# Mutating a minibinder against a Subtercola DUF3846 protein

The target is a DUF3846 domain-containing protein from Subtercola.

Target sequence: MTRITGILIDAYGVLSTVSIDGTTSNTRLSGMYEHIECSTVDVIGLEDGIDVWVDDEGLYMQEPNPTLTGMLRLTRPFQTHLSGAGLFLTTDDEGETLPLTPEQIATVIGWWQVASGVPAPTAA

Starting binder: HEEERAELEREIEKTRQNYETFANAVEDFAEIVEEDGSENSEEDLAFLIGNLIALYEYLQELLAQQ

Every structure and outcome here is a computed prediction, with no affinity measured.

## F22Y and E61K

The binder's Phe22, in helix 1, rests against Ile109, Trp112 and Gln113 on a target helix. Glu61, in helix 2, has no lasting contact.

Computed binding goes down sharply, so the starting binder remains the working design. Tyr22 keeps Ile109 and Trp112 but loses Gln113, while Lys61 stays off the target. The added hydroxyl may suit this largely nonpolar patch poorly, though the charge reversal could also contribute.

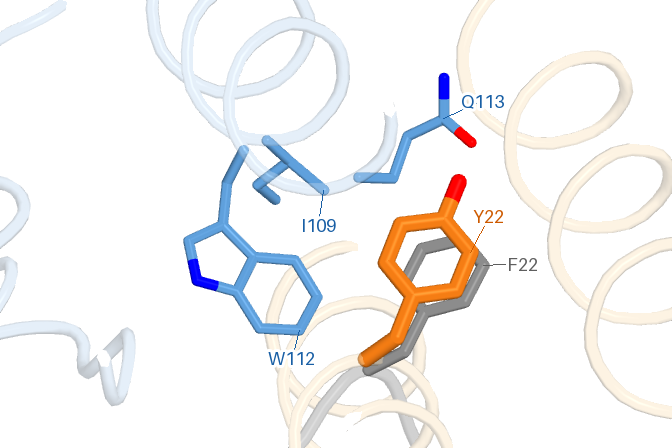
F22Y beside Ile109, Trp112 and Gln113, with the old side chain gray, the new one orange and target residues blue. These views use one predicted model apiece and draw its polar contacts as dashes; some don't hold up in repeat predictions, and the text doesn't count them.

## D28H and L48F

Asp28, in binder helix 1, hydrogen-bonds to Thr17 on a target strand. Leu48, in helix 2, sits against the target's Ile109.

The pair is predicted to weaken binding greatly, and no reliable binding arrangement emerges. Phenylalanine may crowd the target helix, but its effect cannot be separated from that of replacing the aspartate.

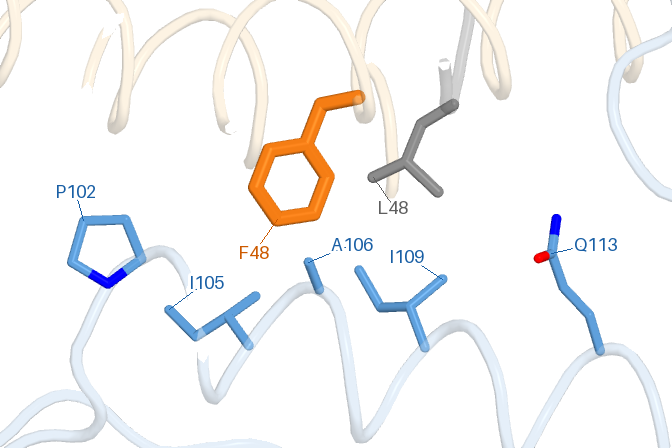
L48F with target residues Ile105, Ala106 and Ile109.

## K14I and D28E

Lys14, in binder helix 1, only grazes the target's Ser116. Asp28 is the partner of target Thr17.

Computed binding goes down. Ile14 makes no consistent contact, and Glu28 keeps the hydrogen bond to Thr17 without the close packing. The longer acid may fit less snugly, although losing the lysine could matter too.

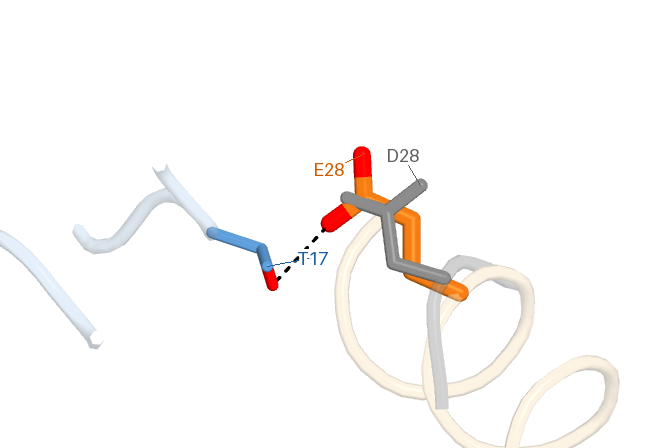
D28E next to the target's Thr17.

## T21I and F22L

In binder helix 1, Thr21 touches the target's strand residues Val14 and Leu15, along with Trp112. Phe22 meets Ile109, Trp112 and Gln113.

This time computed binding goes up, and both mutations enter the working design. Ile21 keeps the same partners, while Leu22 retains Trp112 and Gln113 but gives up Ile109. Isoleucine is branched like threonine but lacks its hydroxyl, which plausibly suits these hydrophobic neighbors. Neither mutation is tested alone, so the gain belongs to the pair.

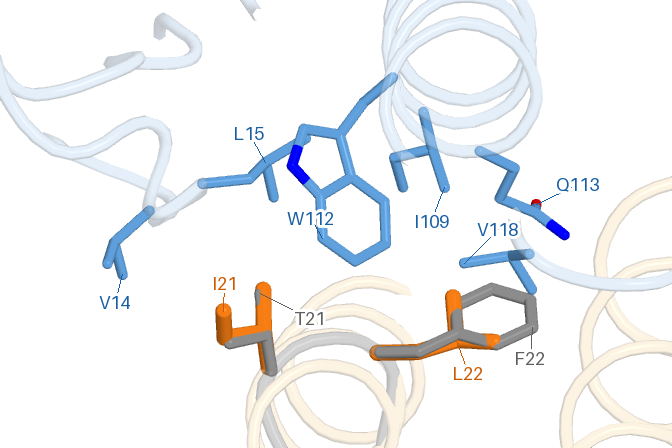
T21I and F22L among target residues Val14, Leu15, Ile109, Trp112 and Gln113.

## D28E and L55M

Asp28 bonds to the target's Thr17, and Leu55, in binder helix 2, lies against Val118 and Pro119 in a target loop.

Computed binding drops steeply. Glu28 now only skims Thr17, Met55 keeps just Val118, and the binder's Leu22 loses Gln113. Both replacements are longer and more flexible, which may loosen the fit at separate ends of the interface.

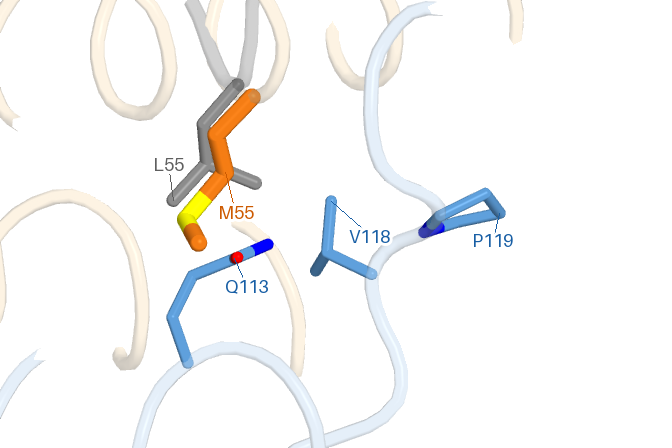
L55M near the target's Gln113, Val118 and Pro119.

## L22T and F29I

Both positions are in binder helix 1. Leu22 contacts the target's Trp112 and Gln113, and Phe29 covers Pro102 and Ile105 at the start of the same target helix.

The mutations are predicted to weaken binding severely, leaving the binder's placement uncertain. Smaller, beta-branched side chains probably cover these patches less well, and threonine also favors a helix less than leucine does.

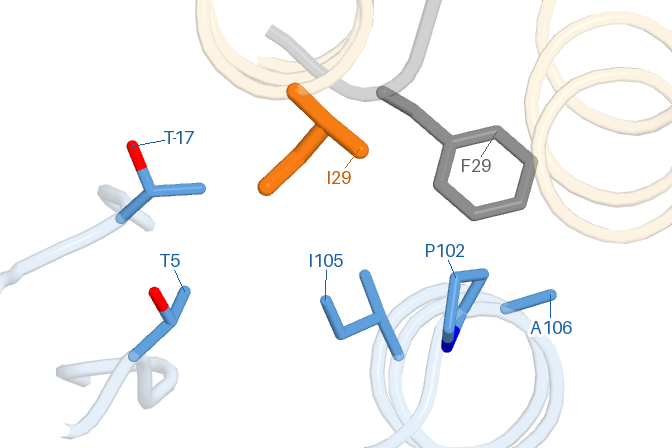
F29I with the target's Thr17, Pro102, Ile105 and Ala106.

## A25T, L48K and N51H

Ala25, in binder helix 1, lightly brushes the target's Leu15 and Ile109. In helix 2, Leu48 touches Ile109, while Asn51 hydrogen-bonds to Gln113 and lies against Pro121.

Computed binding goes far down, with no dependable model of the complex. Putting a charge against Ile109 is a likely cost, and the other two mutations add bulk where room may be limited.

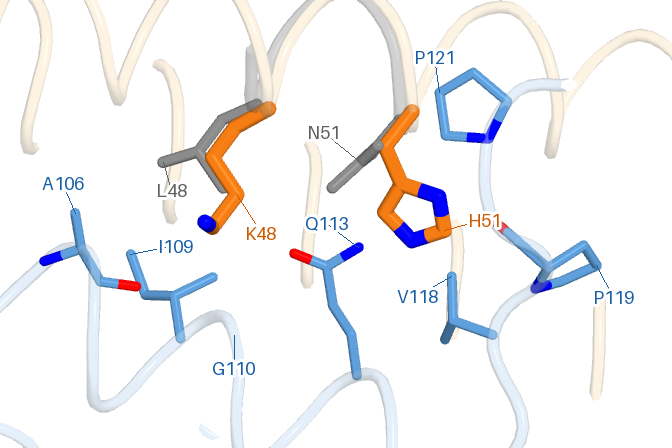
L48K and N51H, overlaid on the earlier design's pose, near target Ile109, Gln113 and Pro121.

## L22W, F29V and Y58P

The binder's Leu22 meets target Trp112 and Gln113, and Phe29 meets Pro102 and Ile105. Tyr58, in helix 2, leans on the target's Pro119.

A large loss of binding is predicted, and the binder finds no convincing position. Proline lacks the backbone NH that a helix needs, so it may distort helix 2. Tryptophan could also be too large for its site, and valine too small.

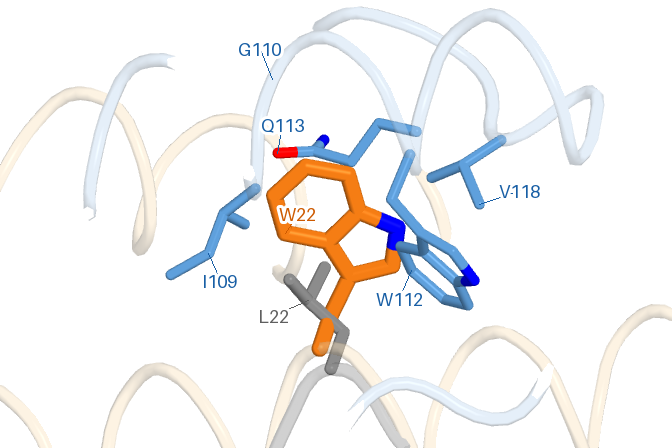
L22W, overlaid on the earlier design's pose, beside target Ile109, Trp112 and Gln113.

## F29Y, I32L and A54I

Phe29 and Ile32, in binder helix 1, share the target's Pro102, with Phe29 also reaching Ile105. Ala54, in helix 2, touches Pro121.

Computed binding falls substantially. Yet Tyr29 keeps its partners, adds Ala106 and hydrogen-bonds to the Pro102 backbone. Leu32 leaves Pro102 and only grazes Ile105, while Ile54 still meets Pro121. These contacts do not readily explain so large a loss, and a new hydrogen bond evidently guarantees nothing.

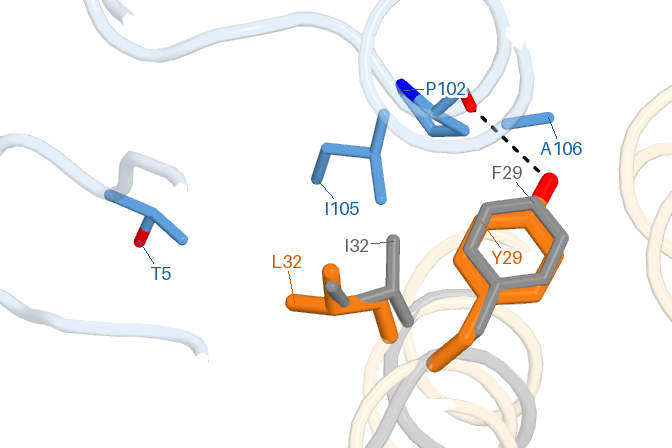
F29Y and I32L around the target's Pro102, Ile105 and Ala106.

## I21W, A25G and A54V

The binder's Ile21 nestles against target Val14, Leu15 and Trp112. Ala25 sits just within reach of Leu15 and Ile109, and Ala54 contacts Pro121.

Together these are predicted to weaken binding greatly, and the docking becomes unreliable. Tryptophan may overfill the space between the target's strand and helix, while glycine and valine both support a helix less well than alanine.

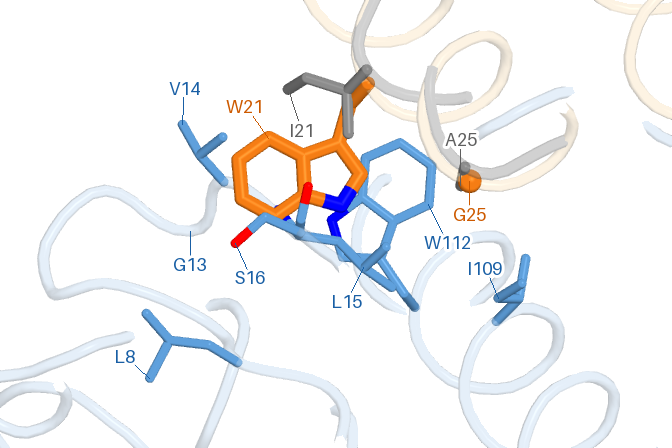
I21W and A25G, overlaid on the earlier design's pose, by target Val14, Leu15, Ile109 and Trp112.

## K14R and D28G

The binder's Lys14 makes only glancing contact with target Ser116, whereas Asp28 both touches and hydrogen-bonds to Thr17.

Computed binding goes down. Arg14 gains hydrogen bonds to the backbone of Ser116 and Gly117, but Gly28 loses Thr17. That loss, together with glycine's flexibility, probably outweighs anything the arginine adds.

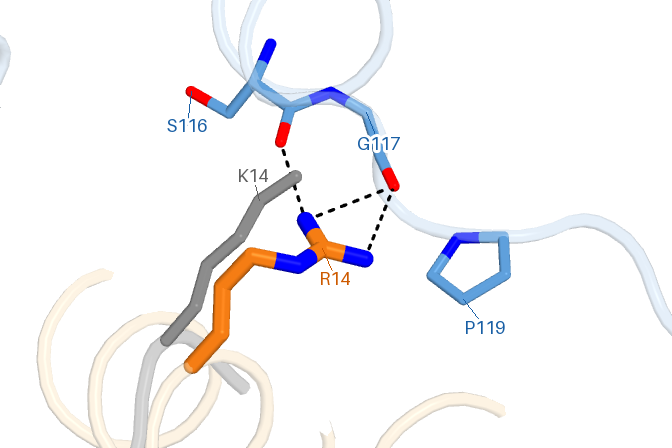
K14R near the target's Ser116, Gly117 and Pro119.

## K14F, L22E and A54L

Here the binder's Lys14 is at the fringe near target Ser116, Leu22 lies on Trp112 and Gln113, and Ala54 adjoins Pro121.

Predicted binding is much weaker, and the complex cannot be modelled with confidence. Glu22 is a reasonable suspect, since sheltering a carboxylate against Trp112 would cost it hydration, but the bulkier residues at 14 and 54 may share responsibility.

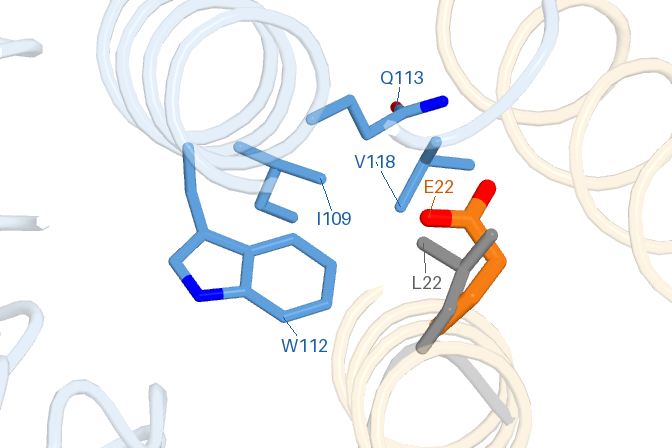
L22E, overlaid on the earlier design's pose, with target Ile109, Trp112 and Gln113.

## D36R, G50I and N51I

Asp36, at the end of binder helix 1, touches the target's Pro102. In helix 2, Gly50 has no regular partner, and Asn51 hydrogen-bonds to Gln113 beside Pro121.

Computed binding goes down heavily, and no trustworthy arrangement is found. Isoleucine cannot replace asparagine's side-chain hydrogen bond, which may explain part of the loss. The charge reversal and added bulk are further possibilities.

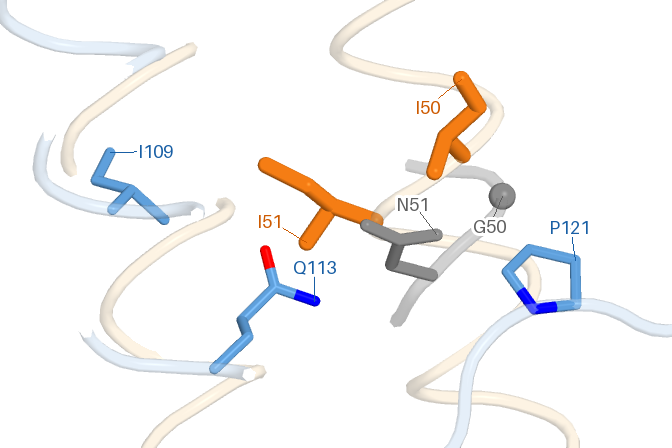
G50I and N51I, overlaid on the earlier design's pose, near target Ile109, Gln113 and Pro121.

## N18L, I21L and F29K

These all lie along binder helix 1. Asn18 contacts the target's Trp112 and Val118, Ile21 meets Val14, Leu15 and Trp112, and Phe29 covers Pro102 and Ile105.

The combination is predicted to weaken binding drastically, with the binder's orientation unresolved. Lysine in place of an aromatic ring on a hydrophobic patch seems costly, so this says little about either leucine alone.

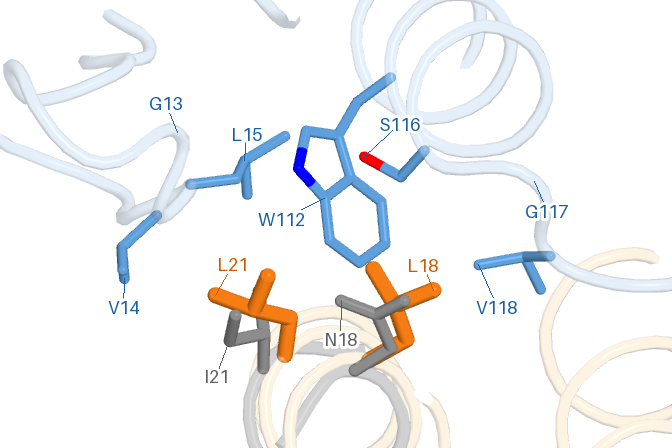
N18L and I21L, overlaid on the earlier design's pose, among target Val14, Leu15, Trp112 and Val118.

## A25L, D44N and N51S

The binder's Ala25 is in faint contact with target Leu15 and Ile109. In helix 2, Asp44 rests on Ala106 and Asn51 bonds to Gln113.

Computed binding plunges, and the model settles on no credible placement. Leucine may need more room than position 25 offers, and serine may be too short to reach Gln113.

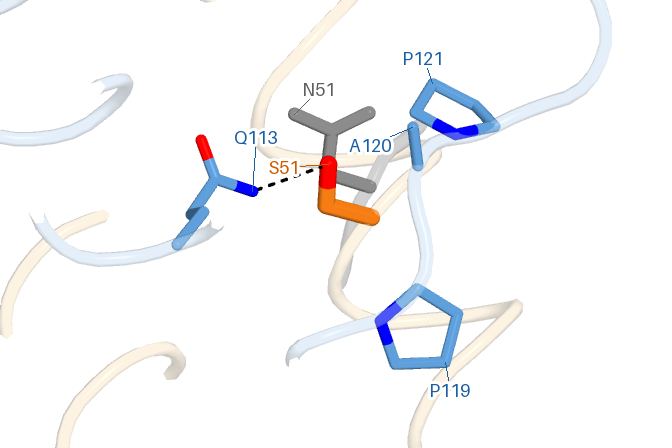
N51S with the target's Gln113, Pro119 and Pro121.

## Q17R, D44L and N51D

Gln17, in binder helix 1, has no persistent target contact. Asp44 lies against the target's Ala106, and Asn51 engages Gln113 and Pro121.

These mutations are predicted to strengthen binding, and all three join the working design. Arg17 hydrogen-bonds to the backbone of target Tyr12. Leu44 contacts Glu103 as well as Ala106, and Asp51 keeps the Gln113 hydrogen bond, though not the packing. Nearby, the binder's Asn40 gains a hydrogen bond to Glu103 and Ser41 meets Pro102, while Ile32 leaves Pro102.

Arginine's reach may help, as may swapping an acid for a hydrophobic side chain beside Ala106 and the acidic Glu103. Their individual contributions remain unknown.

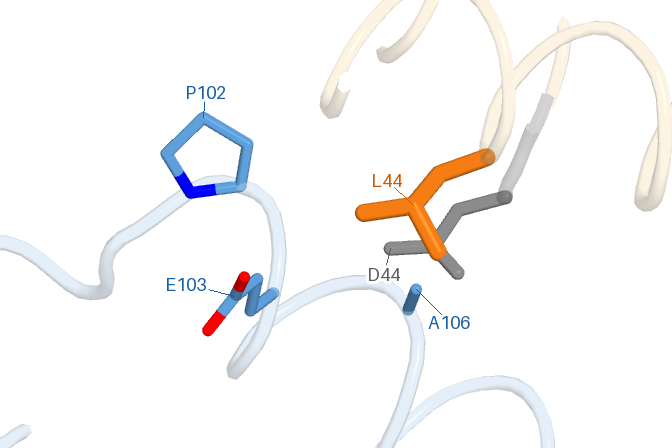
D44L beside the target's Pro102, Glu103 and Ala106.

## D28H, F29I and L44W

In the working design, Asp28 touches target Thr17, Phe29 covers Pro102 and Ile105, and Leu44 meets Glu103 and Ala106.

Computed binding goes down by a wide margin, and the binder shifts on the target. His28 hydrogen-bonds to Thr17, and Ile29 moves onto that residue too. Trp44 reaches Thr5, Gly6, Ile7, Thr17, Leu100 and Ile105, bonding to the Leu100 backbone.

Meanwhile, the binder's Asn18 loses its hydrogen bond to the Ser116 backbone, Leu22 loses Gln113 and Asp36 loses Pro102. The new contacts seem to come at the expense of the original fit.

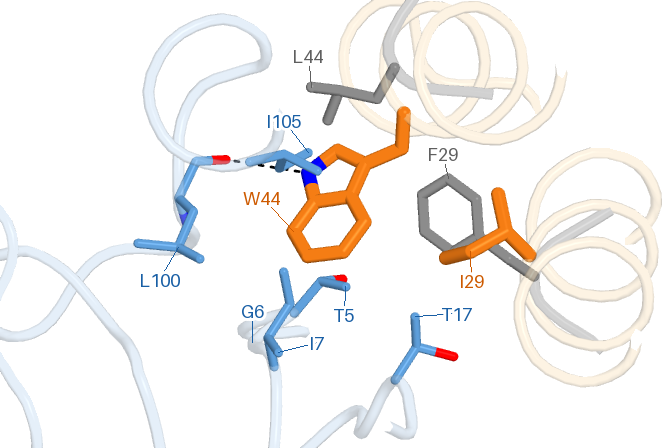
L44W and F29I, with the old binder overlaid on the new pose, near target Thr5, Ile7, Thr17, Leu100 and Ile105.

## R17K, L48A and L55Y

The binder's Arg17 bonds to the backbone of target Tyr12, Leu48 rests on Ile109, and Leu55 touches Val118.

Much weaker binding is predicted, with no well-defined complex. Lysine may not reproduce arginine's hydrogen bond, alanine probably leaves a gap at Ile109, and tyrosine may crowd the target loop.

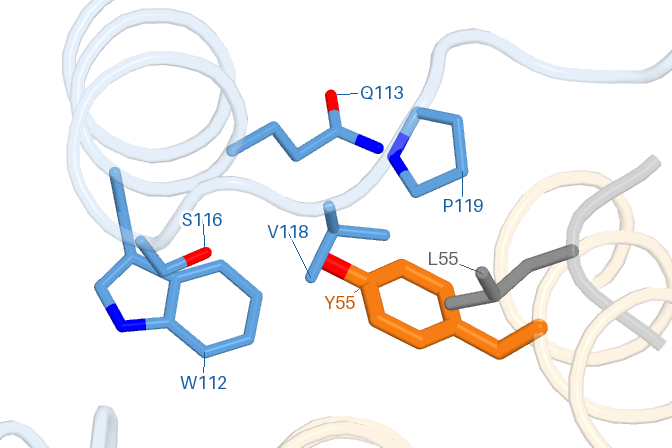
L55Y among the target's Trp112, Gln113, Val118 and Pro119.

## What the predictions favor

The best design carries Q17R, T21I, F22L, D44L and N51D. Its interface is confidently modelled, and its computed binding is far stronger than the starting binder's.

Final binder: HEEERAELEREIEKTRRNYEILANAVEDFAEIVEEDGSENSEELLAFLIGDLIALYEYLQELLAQQ

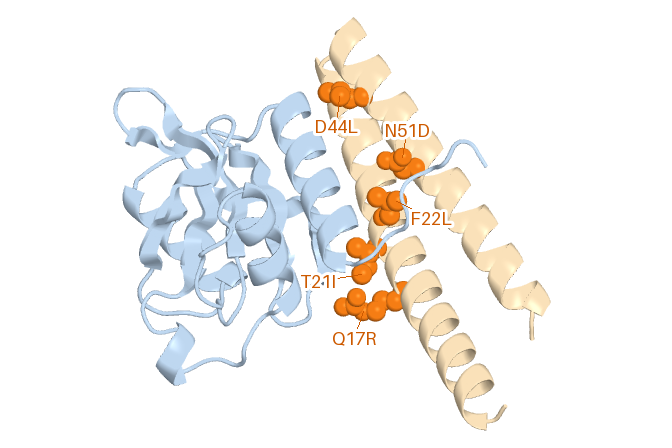
The final complex, with the target pale blue, the binder pale orange and side chains that differ from the start as orange spheres.

Because mutations always come in groups, these preferences are inferences. The predictions favor medium-sized hydrophobic side chains along the target helix and its neighboring strand: binder Ile21 against Val14, Leu15 and Trp112, Leu22 against Trp112 and Gln113, Leu44 over Ala106, and Leu48 on Ile109. Phe29 suits Pro102 and Ile105. At the target loop, Ala54, Leu55 and Tyr58 meet Pro121, Val118 and Pro119, respectively.

Around these, the favored polar residues are binder Arg17 for the Tyr12 backbone, Asn18 for the Ser116 backbone, Asp28 beside Thr17, Asn40 for Glu103, and aspartate or asparagine at 51 for Gln113.

The predictions argue against charges at binder positions 22, 29 and 48, tryptophan at 21, 22 or 44, larger residues at 25 and 54, and glycine or proline substitutions within the helices. Every variant replacing Asp28 or Phe29 loses computed binding, even those that add hydrogen bonds, so new contacts look most useful when they preserve the existing hydrophobic fit.